Client: The target is a putative acetyltransferase from Saliniramus.

Target sequence: MADARNRYAWRPMAHADLPAVFTLSKQIHPAYPERPEIARERRALAPQWCRVLAAGAELHGYLLAHPWRRGAPPALDSLIGALPDDPDCLYIHDLAIAPQRRGKGDAAAILATLKREAFARYPVIALISTGPATGFWQRHGFATRPIAQPAVLASYDPQALYMEHPRP

Starting binder: MTPEEERAARARKVRQDFGDAMFELNIQAILLEDAGLKSEESRRRYREILAKIKPLSAELDRRIAEVLAS

The predicted pose of the binder on its target:
Amino acid sequence: MADARNRYAWRPMAHADLPAVFTLSKQIHPAYPERPEIARERRALAPQWCRVLAAGAELHGYLLAHPWRRGAPPALDSLIGALPDDPDCLYIHDLAIAPQRRGKGDAAAILATLKREAFARYPVIALISTGPATGFWQRHGFATRPIAQPAVLASYDPQALYMEHPRP
Amino acid sequence: MTPEEERAARARKVRQDFGDAMFELNIQAILLEDAGLKSEESRRRYREILAKIKPLSAELDRRIAEVLAS
């Protein structure tokens, strides 16, 4: 059996990965529950931007992202229906690493890849940070920005912030 | 605790309960889709599963709107 680091790599999220993604989401994000339809929709709409940290069928992380409009993030647990015709950012809906996998550079690795690919196409990467995650995103170059509908933040938690990382 | 924090906690509980209710249905739907829906029996089961999910999703949306309006 390969060592733990060589067993897991980021790859595109397949439809068949969705049950494991649902299971991980419940384990990692119990404070931010979403219907399983949300991840299913995001993957279907933007397969290029959805990834899993996997060894075969075993998942220890996932990324859900899609093209979007700056300042208009979706509320928690919301279907978006379609991608916009004229996106001006890549929106990170969720980035999750299982606790037993943390500290191994996996989040930094996928963010480096995402920055390279997204900034080739969009001037901005955007997200909503939960209160506990704000320091992590700040260390990775994100800063708080205004949003069109601040009430959306309440769907996450009272300390949630809309954040953007501009193209260097 | 603020009213905003109380609403968030109530909304979180509602989302957890409905997510749990729909979890297995969604897994079954995914497995049927991966198998290709080749037989009439598999298509019938798939339609039945979706028919159970749809009203749960609609009720979740209604319940969240009530919590946020409270």

Consultant: All structures here are computed, and every verdict on binding comes from those predicted interfaces rather than from measurement.

Client: What does L60M do to binding?

Consultant: It is predicted to impair binding severely. Leu60, on the binder's second helix, rests against the target's Arg35, but with methionine there is no reliable bound structure. The contacts don't explain why so mild a swap costs so much.

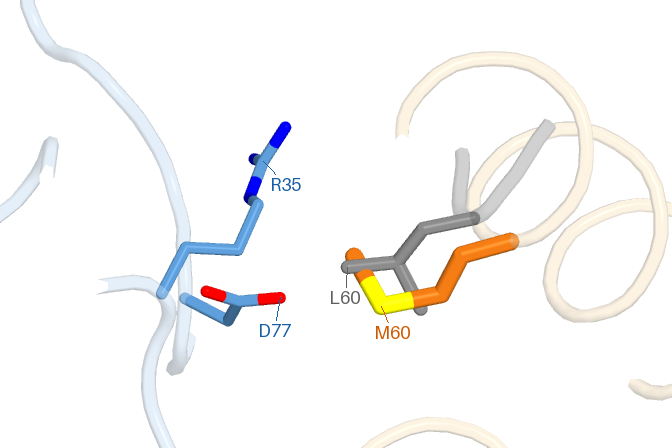
L60M near target Arg35 and Asp77, with the old side chain gray, the new one orange and target residues blue, as in all close-ups. Only one of the repeated predictions is pictured each time, with dashes for its possible hydrogen bonds; the text counts only contacts that most of the models share.

Client: Say we engineer I30T into the binder. Gain, loss or no real change?

Consultant: A predicted loss. Ile30, on the first helix, sits against the target's His15, Leu18, Pro19, Phe22 and Arg40. Threonine hydrogen-bonds to Arg40 but loses Phe22, and a hydroxyl probably suits this largely nonpolar patch poorly.

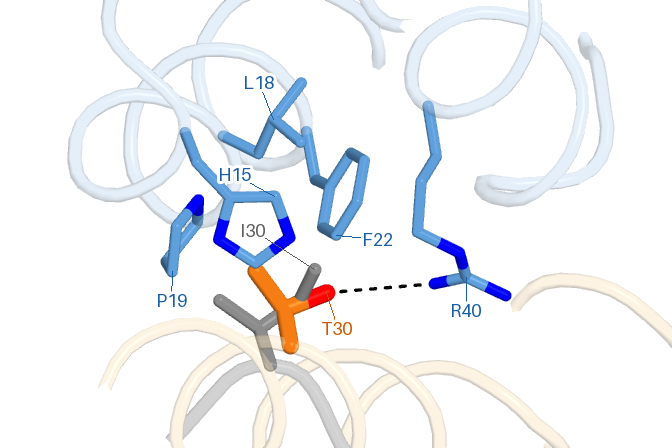
I30T with target His15, Leu18, Pro19, Phe22 and Arg40.

Client: Is I30L an upgrade or a downgrade?

Consultant: Neither; a sideways move in the prediction, so Ile30 stays. Leucine keeps the target's Pro19 and Phe22 and trades His15, Leu18 and Arg40 for Pro36. Contacts elsewhere along the binder come and go, apparently balancing out.

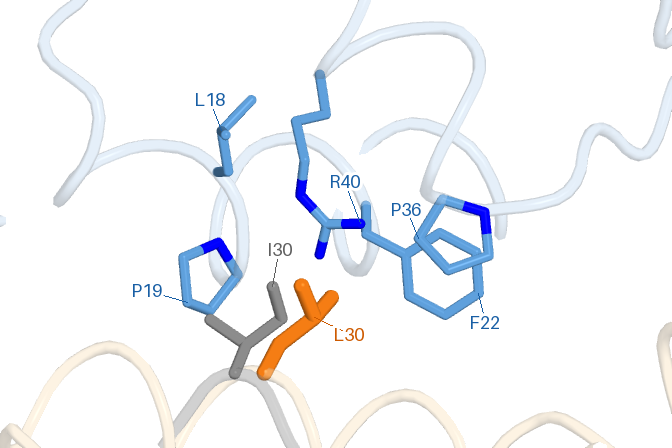
I30L near target Pro19, Phe22 and Pro36, with the old binder laid onto the new pose.

Client: Does N26Y leave binding better or worse?

Consultant: Better, as modelled, and this becomes the best design so far. Asn26, on the first helix, touches the target's Pro36 and hydrogen-bonds to Glu37 and Arg40. Tyrosine gives up the Arg40 bond but keeps the one to Glu37, and lies against both Pro36 and Glu37. The ring's broader surface may be what helps.

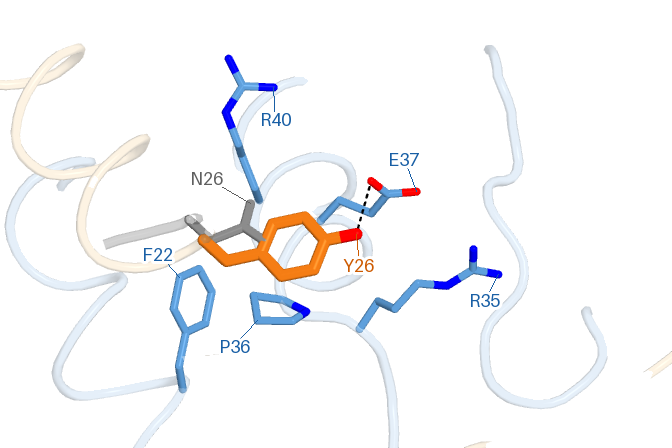
N26Y with target Pro36, Glu37 and Arg40.

Client: Rank E33R+D61E against the best design so far.

Consultant: The best design so far is expected to bind far more strongly, and the variant has no dependable pose. The binder's Glu33 hydrogen-bonds to target His15 and forms a salt bridge with Arg40, while its Asp61 pairs with Arg35. One edit puts like charges together and the other lengthens an acid, so either could be responsible.

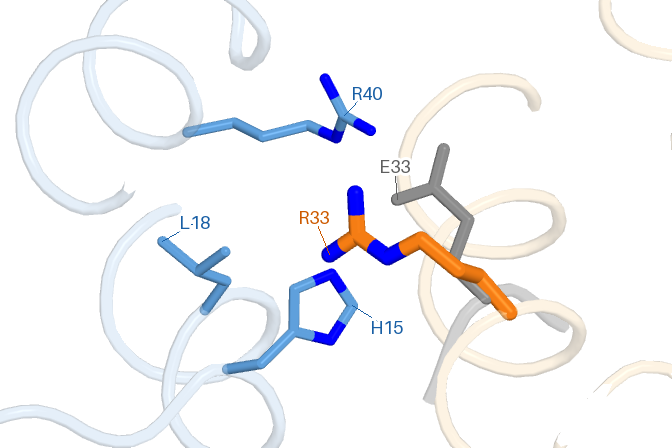
E33R near target His15 and Arg40, with the variant laid onto the earlier design's pose.

Client: Explain what L60Q does.

Consultant: It leaves predicted binding essentially unchanged, and Leu60 stays. Glutamine still leans on the target's Arg35 and adds a hydrogen bond to Asp77. The position can evidently take a polar residue, which makes the methionine result harder to explain.

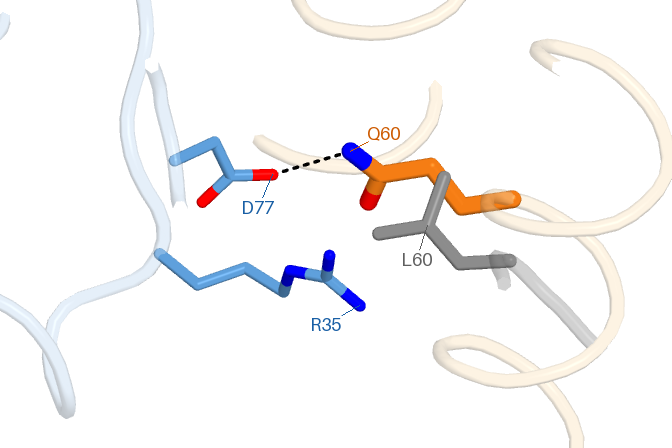
L60Q with target Arg35 and Asp77.

Client: If we put in I27T, do we gain or lose?

Consultant: No real change is predicted, so it isn't kept. The binder's Ile27 touches the target's Pro19 and Phe22, whereas threonine reaches only Pro19. Neighboring binder residues gain some contacts and lose others, suggesting that this position is forgiving.

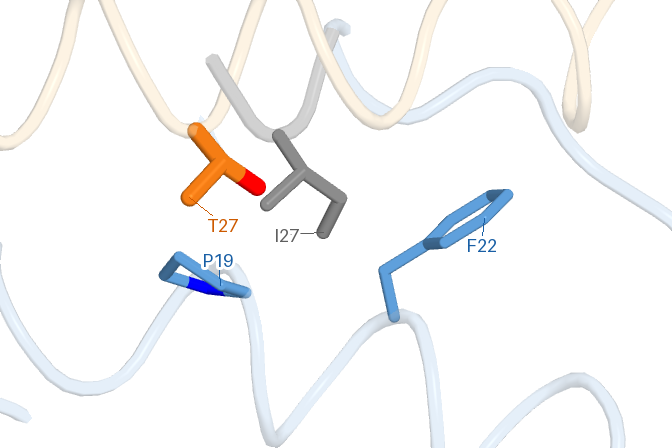
I27T with target Pro19 and Phe22.

Client: Would F23I+I30V be an upgrade or a downgrade?

Consultant: A large predicted upgrade, and both edits carry forward. The binder's Phe23 spans the target's Phe22, Thr23 and Lys26, while isoleucine touches only Phe22. Val30 keeps His15, Leu18, Pro19 and Phe22 but lets go of Arg40, and the binder's Tyr26 now reaches Phe22. Smaller nonpolar side chains may let the helix seat more snugly, though neither edit can take the credit alone.

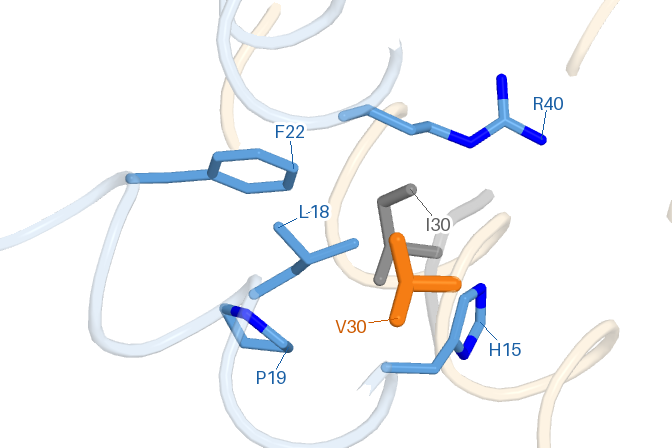
I30V with target His15, Leu18, Pro19, Phe22 and Arg40.

Client: Is Q16D+Y26T better or worse than the best design so far?

Consultant: Much worse, by prediction. The binder's Gln16 hydrogen-bonds to the backbone of target Pro30 and rests on Pro33; aspartate exchanges both contacts for a salt bridge with Lys26. Thr26 keeps the target's Phe22 and Pro36 but loses Glu37. Both replacements may simply be too short, and their effects can't be separated.

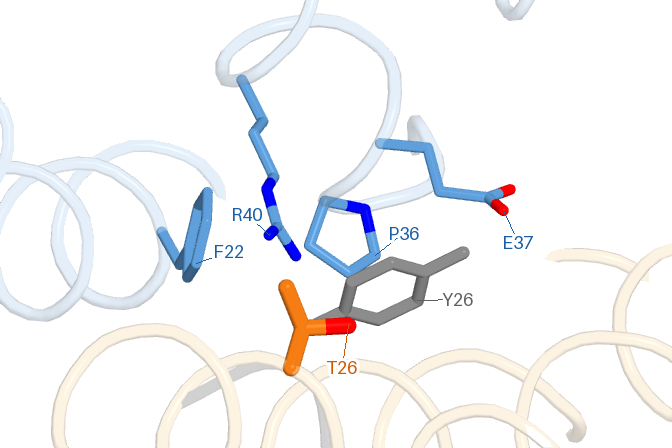
Y26T with target Phe22, Pro36 and Glu37.

Client: Which binds more strongly, Y26N or the best design so far?

Consultant: Neither; they look equivalent in the models, and Tyr26 stays. Asparagine touches the target's Phe22 and Pro36 and hydrogen-bonds to Glu37 and Arg40. Tyrosine's earlier advantage is gone now that the binder has Ile23 and Val30, so an edit's value seems to depend on its neighbors.

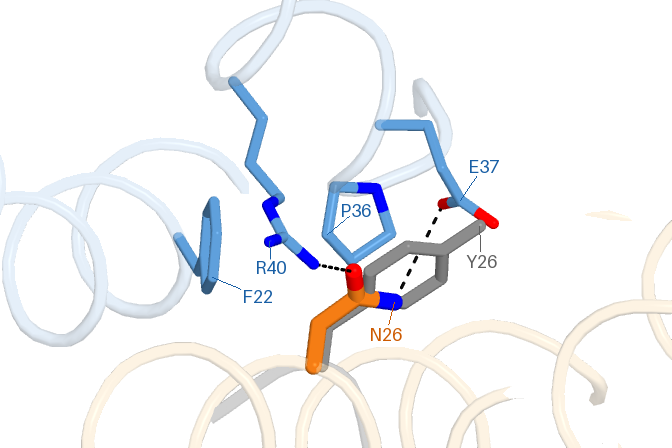
Y26N with target Phe22, Pro36, Glu37 and Arg40.

Client: How does D61W affect binding?

Consultant: It is expected to impair binding badly. Asp61, on the binder's second helix, forms a salt bridge with the target's Arg35, and with tryptophan no convincing complex emerges. Losing the charge, adding bulk or both could explain it.

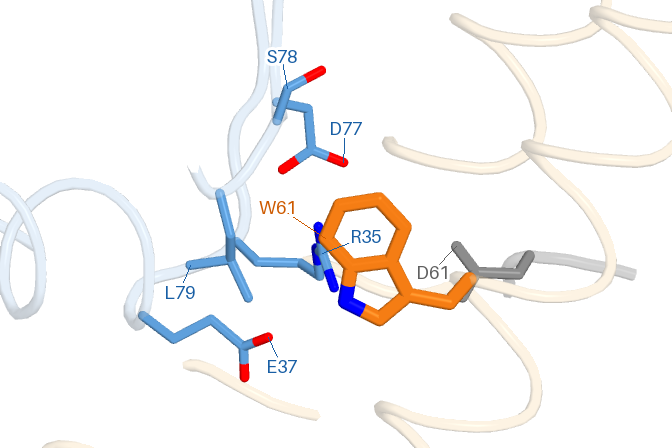
D61W near target Arg35, Glu37 and Asp77.

Client: Suppose we introduce R12P. Gain, loss or no change?

Consultant: A computed loss. The binder's Arg12 lies along the target's Ala31 and Pro33, whereas proline only grazes Pro33. Proline also lacks the backbone hydrogen that a helix relies on, so it may disturb the first helix as well.

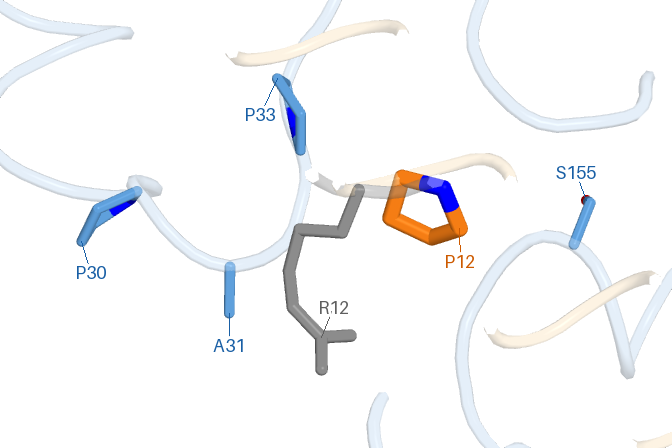
R12P with target Ala31 and Pro33.

Client: Is V30Y a step up or down?

Consultant: A large step down in predicted binding. Valine nestles among the target's His15, Leu18, Pro19 and Phe22. Tyrosine keeps only Phe22 of these and extends toward Pro36 and Arg40. The binder's Tyr26 also loses Phe22, and its Asp34 loses a hydrogen bond to His15. The ring is probably too big for the site.

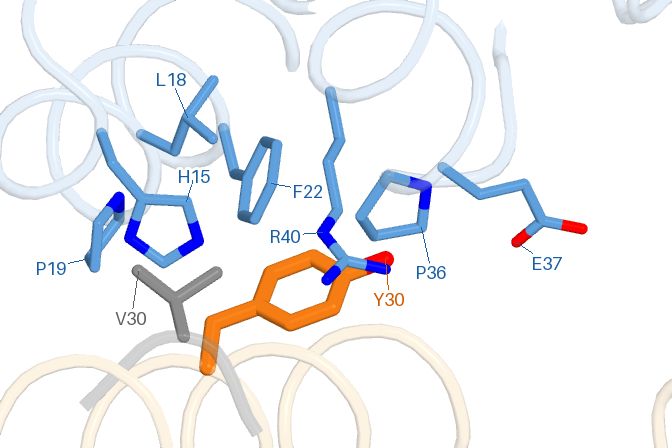
V30Y with target His15, Leu18, Pro19, Phe22, Pro36 and Arg40.

Client: Tell me whether G19L makes binding better or worse.

Consultant: Better, according to the models, and it becomes the best design so far. Gly19, on the binder's first helix, makes no consistent contact, while leucine reaches the target's Lys26 and Pro33. The binder's Met22 and Ile23 also pick up Pro36, and its Arg12 hydrogen-bonds to the backbone of Ser155. Leucine likely fills a gap, and it favors a helix more than glycine does.

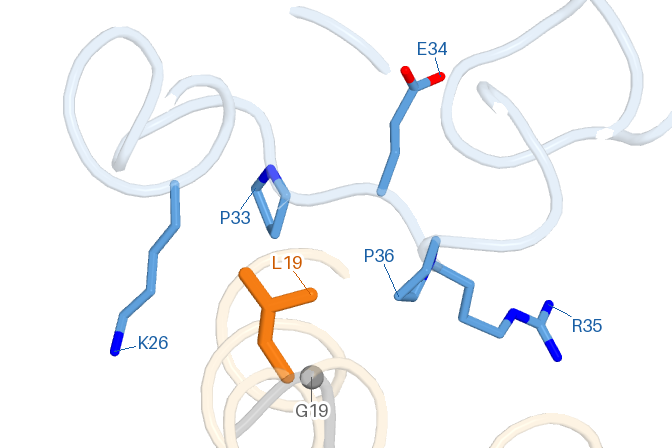
G19L with target Lys26, Pro33 and Pro36.

Client: How does D61Q rank against the best design so far?

Consultant: The best design so far is predicted to bind much more strongly; the variant has no trustworthy pose. Glutamine is polar but neutral, so it cannot replace Asp61's salt bridge to the target's Arg35. Together with the tryptophan result, this suggests that bulk alone isn't the problem and that the charge matters.

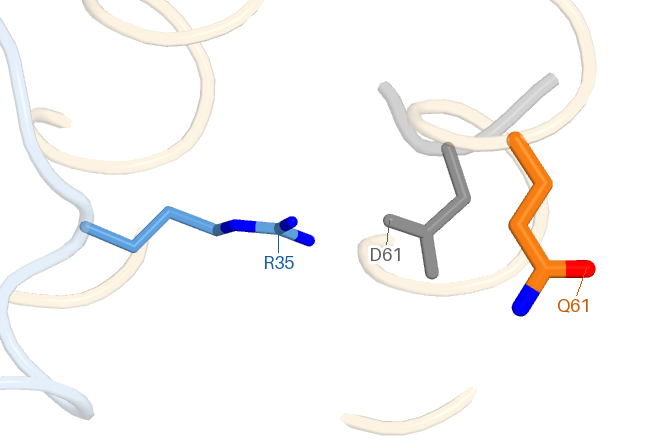
D61Q near target Arg35, with the variant laid onto the earlier design's pose.

Client: What is the effect of L19K+E33K?

Consultant: It sharply impairs predicted binding, leaving no credible complex. The binder's Leu19 rests on target Lys26 and Pro33, and its Glu33 engages His15 and Arg40. Each new lysine would face a positive charge, so repulsion is plausible at either site, but neither is isolated.

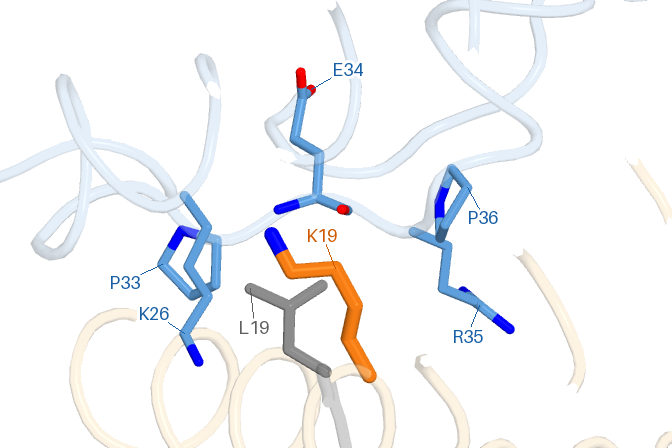
L19K near target Lys26 and Pro33, with the variant laid onto the earlier design's pose.

Client: Say we make D34S. Gain, loss or neither?

Consultant: No real change in expected binding, and Asp34 stays. It hydrogen-bonds to the target's His15 and the backbone of Ala16, while serine hardly reaches either. These bonds lie at the end of the interface, where competing water may make them worth little.

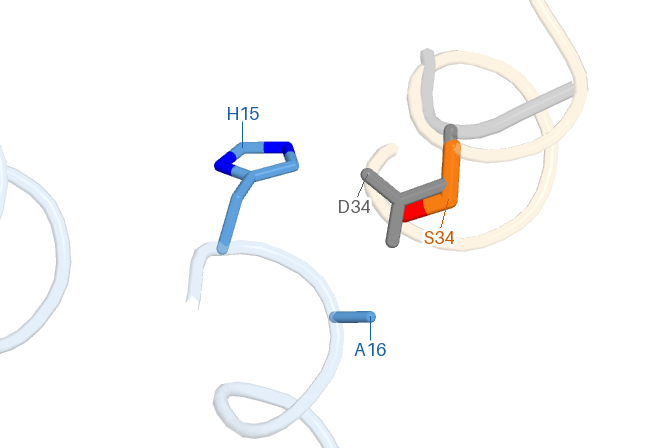
D34S with target His15 and Ala16.

Client: Is Y26H+A29M an upgrade or a downgrade?

Consultant: Neither; the prediction is about level, and the pair isn't kept. Histidine preserves tyrosine's contacts with the target's Phe22, Pro36 and Glu37, including the Glu37 hydrogen bond, but loses Arg40. Met29 settles against Arg40, which Ala29 only brushes, so one edit may offset the other.

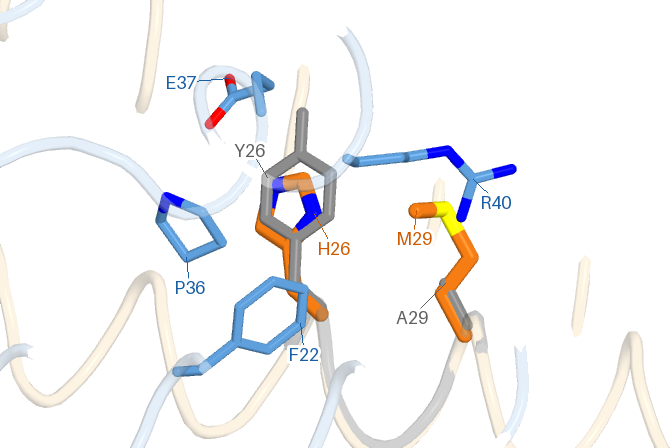
Y26H+A29M with target Phe22, Pro36, Glu37 and Arg40.

Client: Does Y26F+D34S bind better or worse than the best design so far?

Consultant: Far worse, as computed, with no reliable bound arrangement. Phenylalanine lacks the hydroxyl with which Tyr26 bonds to the target's Glu37, and serine gives up Asp34's hold on His15 and Ala16. Since D34S alone is tolerated, suspicion falls on Y26F, though the harm may require both edits.

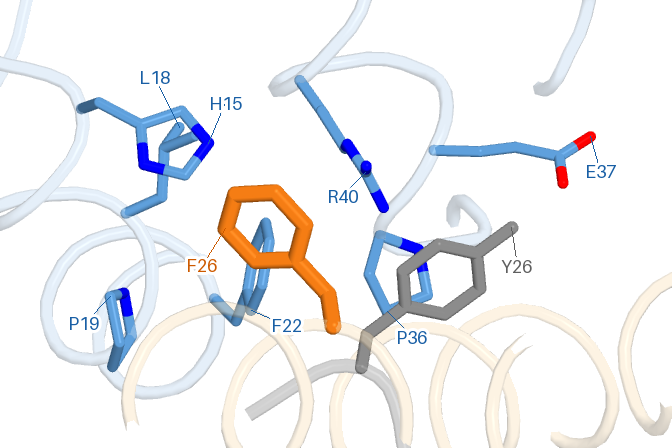
Y26F near target Phe22, Pro36, Glu37 and Arg40, with the variant laid onto the earlier design's pose.

Client: Which design is best overall?

Consultant: The one carrying G19L+F23I+N26Y+I30V. It is predicted to bind far better than the starting design, with a confidently modelled interface.

Final binder: MTPEEERAARARKVRQDFLDAMIELYIQAVLLEDAGLKSEESRRRYREILAKIKPLSAELDRRIAEVLAS

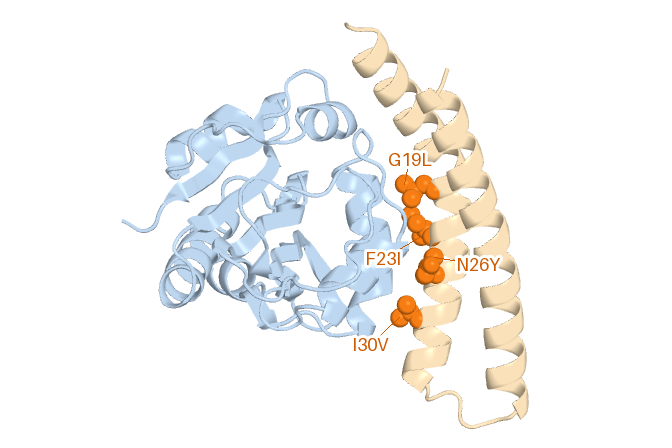
The whole final complex, with the target pale blue, the binder pale orange and side chains that differ from the start as orange spheres.

Client: What does this target want from a binder?

Consultant: The predictions favor a helix with modestly sized nonpolar side chains down its contact face: Leu19 against the target's Lys26 and Pro33, Ile23 against Phe22 and Pro36, and Val30 against His15, Leu18, Pro19 and Phe22. At binder position 26 they favor a side chain able to reach and hydrogen-bond to target Glu37. Tyrosine does this, and asparagine or histidine can match it in some settings.

Around that core, they favor acids facing the target's arginines. Binder Asp61 opposite Arg35 has the clearest support, while the case for Glu33 opposite Arg40 rests on paired edits. The binder's Arg12 and, less certainly, Gln16 are worth keeping against the target's loop around Pro33. Binder positions 27 and 34 each tolerate a small polar residue.

The models argue against tyrosine or threonine at binder position 30, proline at 12, a neutral residue at 61 and, for unclear reasons, methionine at 60. With less certainty, they also disfavor positive charges at 19 or 33 and phenylalanine or threonine at 26.